Client: The target is a VRR-NUC domain containing protein: MKESEVQRKITLQLEKRGWIVVKLIKTTMNGIPDLMALKDGKTVFIEVKTDNGVTSELQKFRHEKLRSQGFAVYVCTSFDEISLFF

The starting nanobody, numbered sequentially along its chain, is: QVQLVETGGGLVQTGGSLRLSCKASGRTFSLASVGWFRQAPGKERDFVAKIRLVDGATTYADSVKGRFTISRDNASNMVYLLMNNLKPEDTAVYYCAASHYLSLSLTGTEYFDYWGQGTQVTVSS

The predicted pose of the binder on its target:
């Protein structure tokens, strides 16, 4: 399954549960996660990897910067994994 | 910014039991799973078991299924590895490792973001 299809399924599943989901396509920051999910004052970032992909060093750096500010950043490979949290 | 500290290693005879503990501290709120790896002398670091923190789901290496049990206590940020029926081939340094990955099937070292210093387990014949 293509990464874009996984992202779309994750978005639909989260929206079904009341989250606002923003796809982060072009930002001022390289390595930003693919999706930003918002609900009840919480923000969770989601990096989507397919084909057993590994986060790049730039992504790891950016994810840690976000975590240092109190935001959770998860890496997932399928939309089924997201249903566990939402 | 996550620290992992293993305790509970030691010397035990064949057929014996040990319980390893891993204490996580720091920014643990974004961790998805915690697991154990082991490394025997001259060998690569091998996956042993992991537990997904949100739901307690587990996966094990085939070589330890039925003998080892991973468990967690989220309130104390502790993960445990109970090792029963130990064999000499279980002799290794055991490492606690933590991951931001939600998948249970990703068990390679490249999917784990933080590592402890390791604790020696020696199983005598």
């Amino acid at each position: 399954m293509k990464e874009s299809e996984v992202q779309r399924k994750i978005t639909l599943q989260l929206e079904k549960r009341g989250w606002i989901v923003v796809k982060l396509i072009k930002t001022t920051m390289n390595g930003i996660p693919d999706l930003m999910a918002l609900k009840d004052g919480k923000t969770v970032f989601i990096e989507v990897k397919t084909d057993n992909g590994v986060t790049s060093e730039l992504q790891k750096f950016r994810h840690e910067k976000l975590r240092s500010q109190g935001f959770a950043v998860y890496v997932c490979t399928s939309f089924d994994e997201i249903s566990l949290f939402f | 910014q996550v620290q992992l500290v293993e305790t509970g290693g030691g010397l035990v005879q064949t057929g014996g039991s040990l319980r390893l503990s891993c204490k996580a501290s720091g920014r643990t709120f974004s961790l998805a799973s915690v697991g154990w790896f082991r490394q025997a002398p001259g060998k690569e670091r091998d996956f042993v078991a992991k537990i997904r923190l949100v739901d307690g789901a587990t996966t094990y290496a085939d070589s330890v299924k039925g003998r080892f049990t991973i468990s967690r206590d989220n309130a104390s940020n502790m993960v445990y590895l109970l090792m029963n029926n130990l064999k000499p081939e279980d002799t290794a340094v055991y490492y606690c490792a933590a991951s931001h990955y939600l998948s249970l099937s990703l068990t390679g070292t490249e999917y784990f973001d933080y590592w402890g210093q390791g604790t020696q387990v020696t199983v005598s014949s």

Consultant: Every structure and outcome here is a computer prediction, with no laboratory measurement behind it.

Client: What does Ser105Arg/Tyr114Lys do? In the nanobody's CDR3, Ser105 has no steady target contact, and Tyr114 hydrogen-bonds to the target's Glu64.

Consultant: Predicted binding is about the same, so the starting design remains the running best. Neither new side chain settles against the target, and the Glu64 bond is lost at no evident cost.

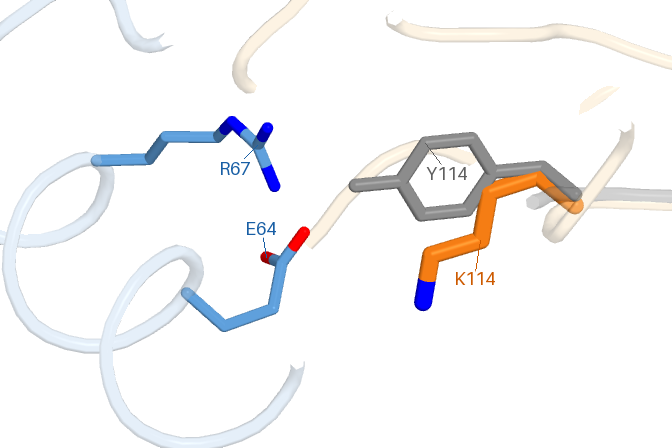
Tyr114Lys near Glu64 and Arg67, with the old side chain gray, the new one orange and target residues blue. In every panel, a dashed line is a polar contact in that particular model; the text counts only contacts that most of the models share.

Client: And Phe29Asp/His100Gly? Phe29 in CDR1 rests on the target's Arg67, Gly70, Phe71 and Ala72. His100 in CDR3 lies against Arg67, hydrogen-bonds to it, and pairs backbones with the target's Val75.

Consultant: This is expected to hurt badly, and no reliable binding arrangement emerges. Aspartate probably suits that largely nonpolar patch poorly, while flexible glycine may loosen the backbone pairing.

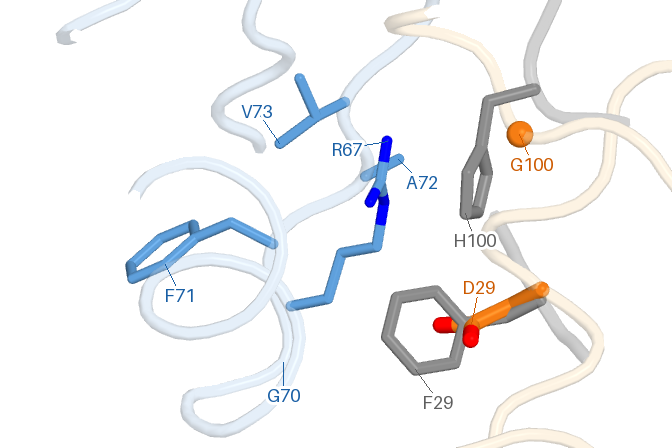
Phe29Asp/His100Gly overlaid on the earlier pose, beside target Arg67, Phe71 and Ala72.

Client: What about Leu31Ile/Ser33Asn in CDR1? Leu31 grazes the target's Tyr74, and Ser33 makes no lasting contact.

Consultant: The pair is expected to enhance affinity and becomes the running best. Contacts at both positions are unchanged, though the nanobody's Arg52 now leans on the target's Phe85. The effect may be indirect, through loop shape.

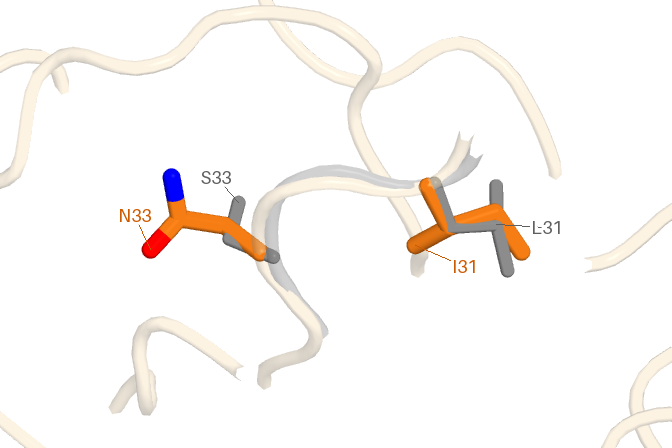
Leu31Ile/Ser33Asn, with no target residue near enough to draw.

Client: How does Phe29Leu/Arg52Gly fare? Phe29 covers its patch, with a backbone hydrogen bond to the target's Tyr74, and Arg52 in CDR2 contacts Phe85.

Consultant: Predicted binding is weaker. Leu29 keeps only the target's Phe71 and Ala72, and Gly52 loses hold of the target. The nanobody's Ser30 and Tyr101 pick up contacts, apparently too little to offset the smaller side chains.

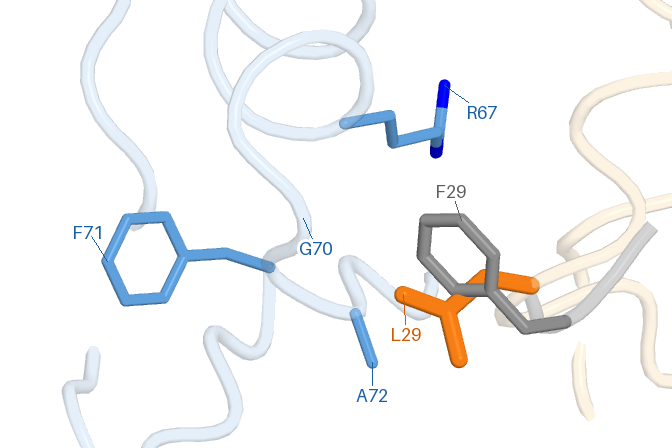
Phe29Leu beside target Arg67, Gly70, Phe71 and Ala72.

Client: What happens with Ser103Tyr/Tyr114Asp? Ser103 in CDR3 brushes the target's Thr77 and Glu81, while Tyr114 bonds to Glu64.

Consultant: Affinity is expected to fall sharply, with the nanobody's placement uncertain. Tyrosine may be too bulky at 103, and Asp114 could repel Glu64.

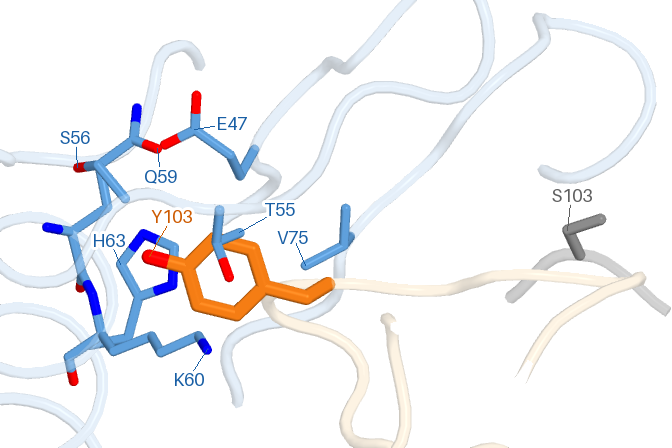
Ser103Tyr overlaid on the earlier pose, near target Thr55, Gln59, His63 and Val75.

Client: And Ser103Met/Leu106Tyr? Ser103 skims the target's Thr77 and Glu81, and Leu106, also in CDR3, skims its Asn52 and Thr77.

Consultant: Predicted binding is much weaker, without a dependable pose. Both substitutions add bulk, so crowding is plausible, but either could be responsible.

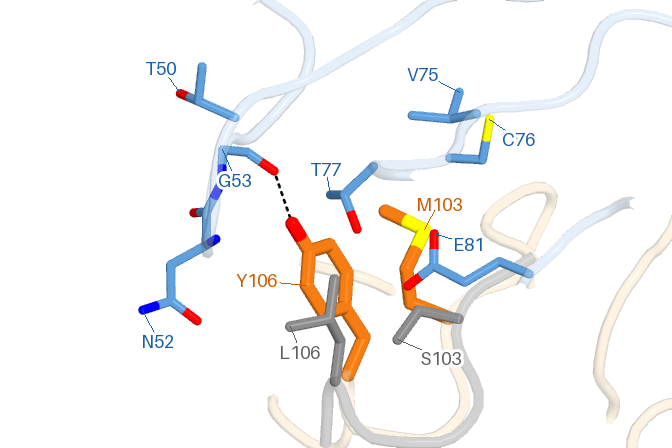
Ser103Met/Leu106Tyr near target Asn52, Thr77 and Glu81.

Client: Take Arg52Gly/Tyr114Phe. Arg52 sits against the target's Phe85, and Tyr114 bonds to its Glu64.

Consultant: That is expected to hurt greatly, leaving no convincing complex. Glycine gives up the arginine's packing, and phenylalanine lacks the hydroxyl for Glu64. Both variants carrying Gly52 do poorly, though neither isolates it.

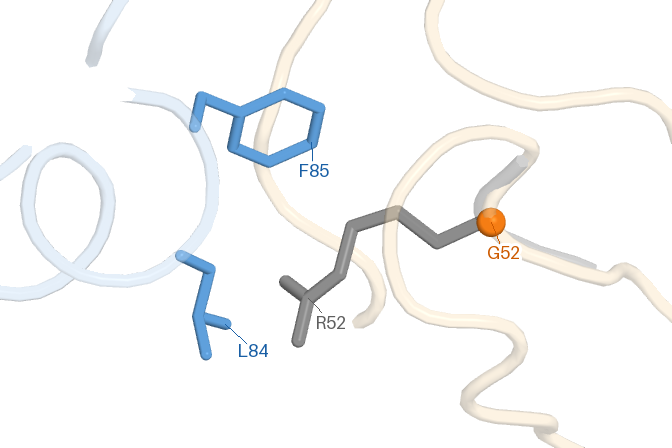
Arg52Gly beside target Leu84 and Phe85.

Client: What of Ser30Ala/Tyr101Ile? Ser30 in CDR1 touches the target's Arg67 and Ala72, and hydrogen-bonds to Arg67 and the Val73 backbone. Tyr101 in CDR3 rests on the target's Val75 and bonds to its Thr55 backbone.

Consultant: A large drop in affinity is predicted, and the pose becomes unreliable. Each substitution removes a hydroxyl, so lost hydrogen bonds are a likely cause.

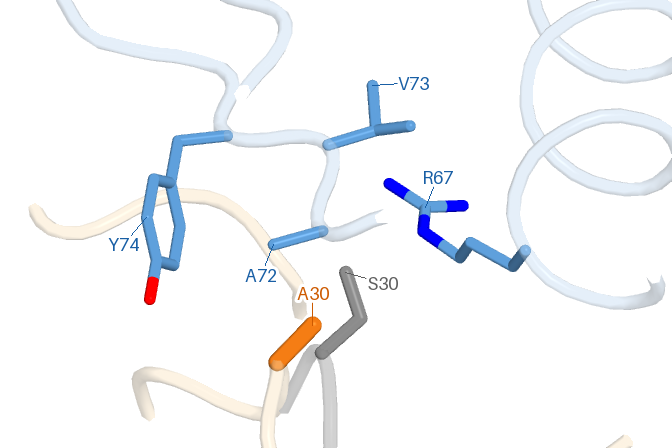
Ser30Ala near target Arg67, Ala72, Val73 and Tyr74.

Client: And Val54Ile/Ser103Asp? The nanobody's Val54 in CDR2 contacts the target's Phe85, and Ser103 lies at the edge of Thr77 and Glu81.

Consultant: Predicted binding is far weaker, with no clear docking position. Aspartate may repel Glu81, or simply outgrow the space, as tyrosine and methionine might. Ile54 could also contribute.

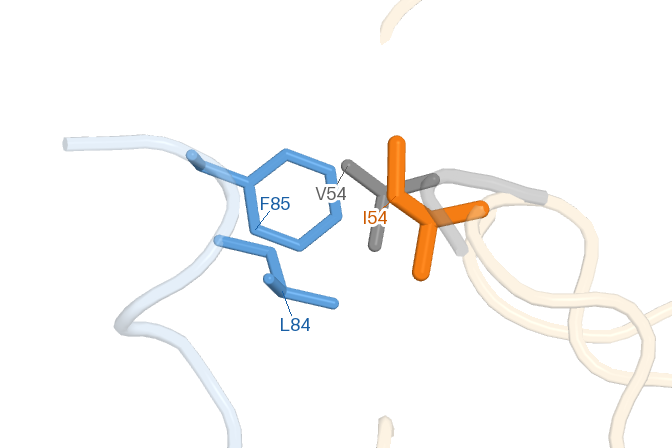
Val54Ile beside target Leu84 and Phe85.

Client: How about Phe29Leu/Tyr111Phe? Phe29 spans the target's Arg67 and Gly70 through Ala72. Tyr111 in CDR3 lies on the target's Asn52 and Val54, bonding to the Asn52 backbone.

Consultant: These are expected to reduce affinity substantially. Leu29 retains only Ala72, and Phe111 keeps its packing but loses the hydrogen bond. The nanobody's Arg52 also leaves Phe85, while Ser30 gains the target's Tyr74. Both the ring at 29 and the hydroxyl at 111 may matter.

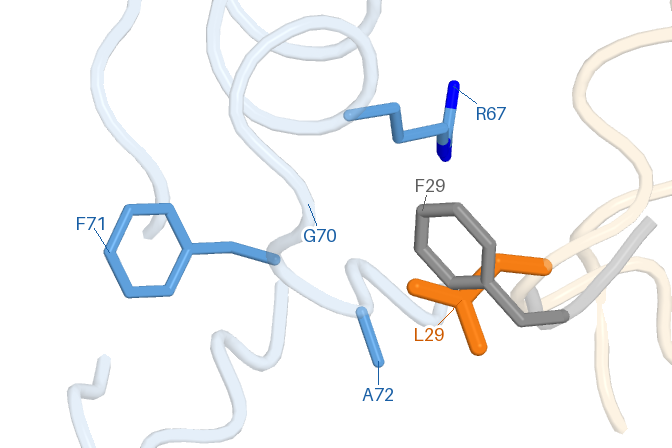
Phe29Leu with target Arg67, Gly70, Phe71 and Ala72.

Client: What comes of His100Tyr/Tyr114Lys? His100 engages the target's Arg67 and the Val75 backbone, and Tyr114 bonds to Glu64.

Consultant: Predicted binding is stronger, making this the running best. Tyr100 gives up the hydrogen bond to Arg67 but keeps the packing and backbone pairing. Lys114 forms a salt bridge with Glu64. It makes none in the first variant, so its fit may depend on surrounding residues.

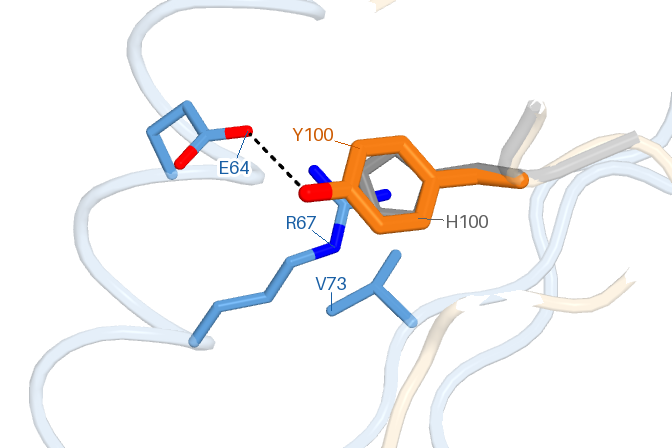
His100Tyr near target Glu64, Arg67 and Val73.

Client: And Asn33Ser/Tyr100His? Asn33 has no steady target contact, while Tyr100 lies on the target's Arg67 and pairs with Val75.

Consultant: Restoring those starting residues is expected to hurt considerably. His100 regains its Arg67 bond, and Ser33 still makes no contact. The nanobody's Asp55 and Tyr101 gain contacts, but its Leu102 loses the target's Cys76. Evidently Lys114 is not enough, and Asn33, Tyr100 or both matter.

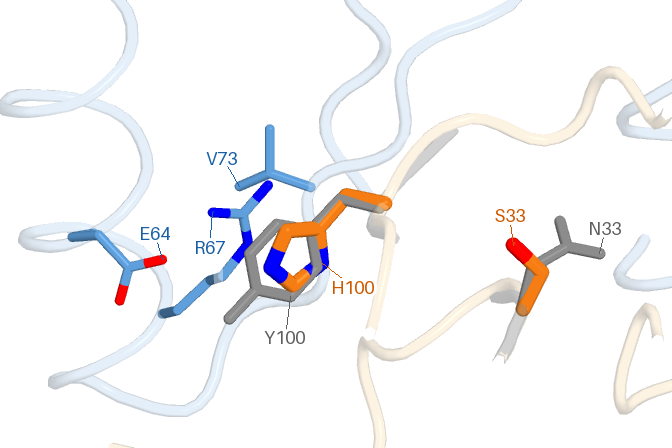
Tyr100His/Asn33Ser with target Glu64, Arg67 and Val73.

Client: What does Leu106Met/Tyr111Thr do? Leu106 touches the target's Asn52, and Tyr111 holds its Asn52 and Val54.

Consultant: Predicted binding hardly changes, so the running best stays. Met106 brushes the target's Asp51, Gly53, Val54 and Thr77. Thr111 only grazes that valine, which the nanobody's Tyr101 now packs against, perhaps compensating. The hydrogen bond from Tyr111 is therefore dispensable in this setting.

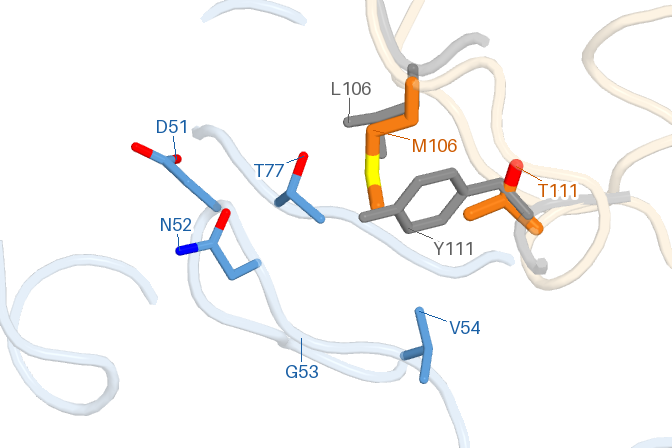
Leu106Met/Tyr111Thr near target Asp51, Asn52, Val54 and Thr77.

Client: And Phe29Val/Tyr100Glu? Phe29 covers the target's Arg67 and Gly70 through Ala72, while Tyr100 meets Arg67 and Val75.

Consultant: Affinity is expected to drop steeply, and no trustworthy pose remains. Losing both rings probably strips away packing around Arg67. Glutamate could attract that arginine, but the target's Glu64 is also nearby.

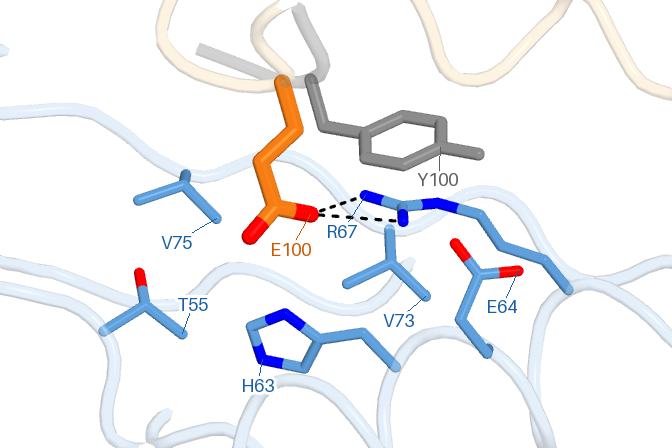
Tyr100Glu near target Glu64, Arg67, Val73 and Val75.

Client: How does Tyr101Leu/Tyr111His fare? Tyr101 contacts the target's Thr55 and Val75, and Tyr111 its Asn52 and Val54.

Consultant: Predicted binding is much weaker, with the placement unresolved. Since threonine at 111 is tolerated in one variant, losing Tyr101's ring and hydroxyl is the likelier cause, though this pair cannot prove it.

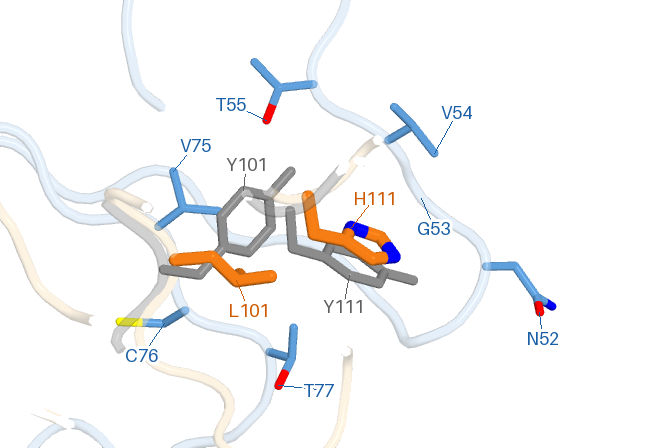
Tyr101Leu/Tyr111His near target Asn52, Val54, Thr55 and Val75.

Client: What about Asp55Asn/Ser105Arg? Asp55 in CDR2 grazes the target's Leu84, and Ser105 has no lasting contact.

Consultant: This is expected to help, and it becomes the running best. Asn55 still only grazes Leu84, while Arg105 hydrogen-bonds to the target's Asn52 and the Asp51 backbone. The nanobody's Tyr101 gains a bond to the target's Thr55 side chain, and Leu106 stops packing on Asn52. Arginine's reach plausibly suits this polar loop, but it makes no steady contact in the first variant, and removing Asp55's charge may contribute.

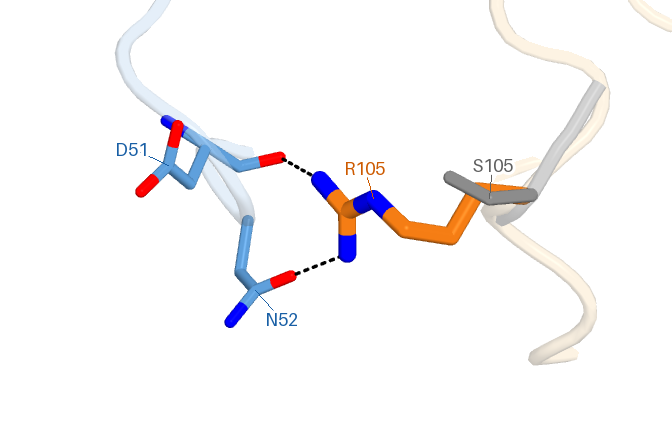
Ser105Arg beside target Asp51 and Asn52.

Client: Which design is best overall?

Consultant: The one carrying Leu31Ile/Ser33Asn/Asp55Asn/His100Tyr/Ser105Arg/Tyr114Lys. Its modelled interface is confident, and predicted binding is far stronger than at the start. Its sequence is: QVQLVETGGGLVQTGGSLRLSCKASGRTFSIANVGWFRQAPGKERDFVAKIRLVNGATTYADSVKGRFTISRDNASNMVYLLMNNLKPEDTAVYYCAASYYLSLRLTGTEYFDKWGQGTQVTVSS

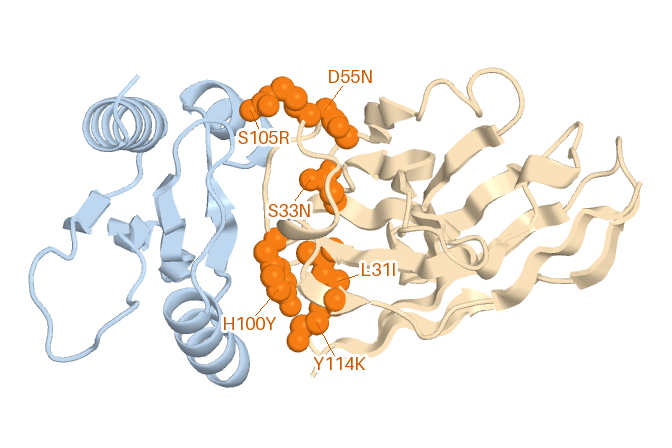
The final complex, with the target pale blue, the nanobody pale orange and substituted side chains as orange spheres.

Client: So what does this target want from a binder?

Consultant: The predictions favor aromatic rings at nanobody positions 29 and 100 against the target's Arg67, and tyrosine at 101 reaching its Thr55 and Val75. Tyr100 and Leu102 pair backbones with the target's Val75, and Ser30 bonds to its Val73 backbone. Leu102, Ala32, Arg52 and Val54 of the nanobody supply packing around the target's Phe85.

At the edges, the predictions favor Arg105 facing the target's Asp51 and Asn52, and Lys114 facing Glu64, in a design that also carries Ile31, Asn33 and Asn55. Positions 106 and 111 tolerate methionine and threonine together, though other replacements there appear in poorer variants.

They argue against shrinking Phe29, putting glycine at 52, swapping Tyr101 for an aliphatic residue, enlarging Ser103, or placing acids near the target's Glu64 and Glu81. Because substitutions come in pairs, each single preference remains an inference.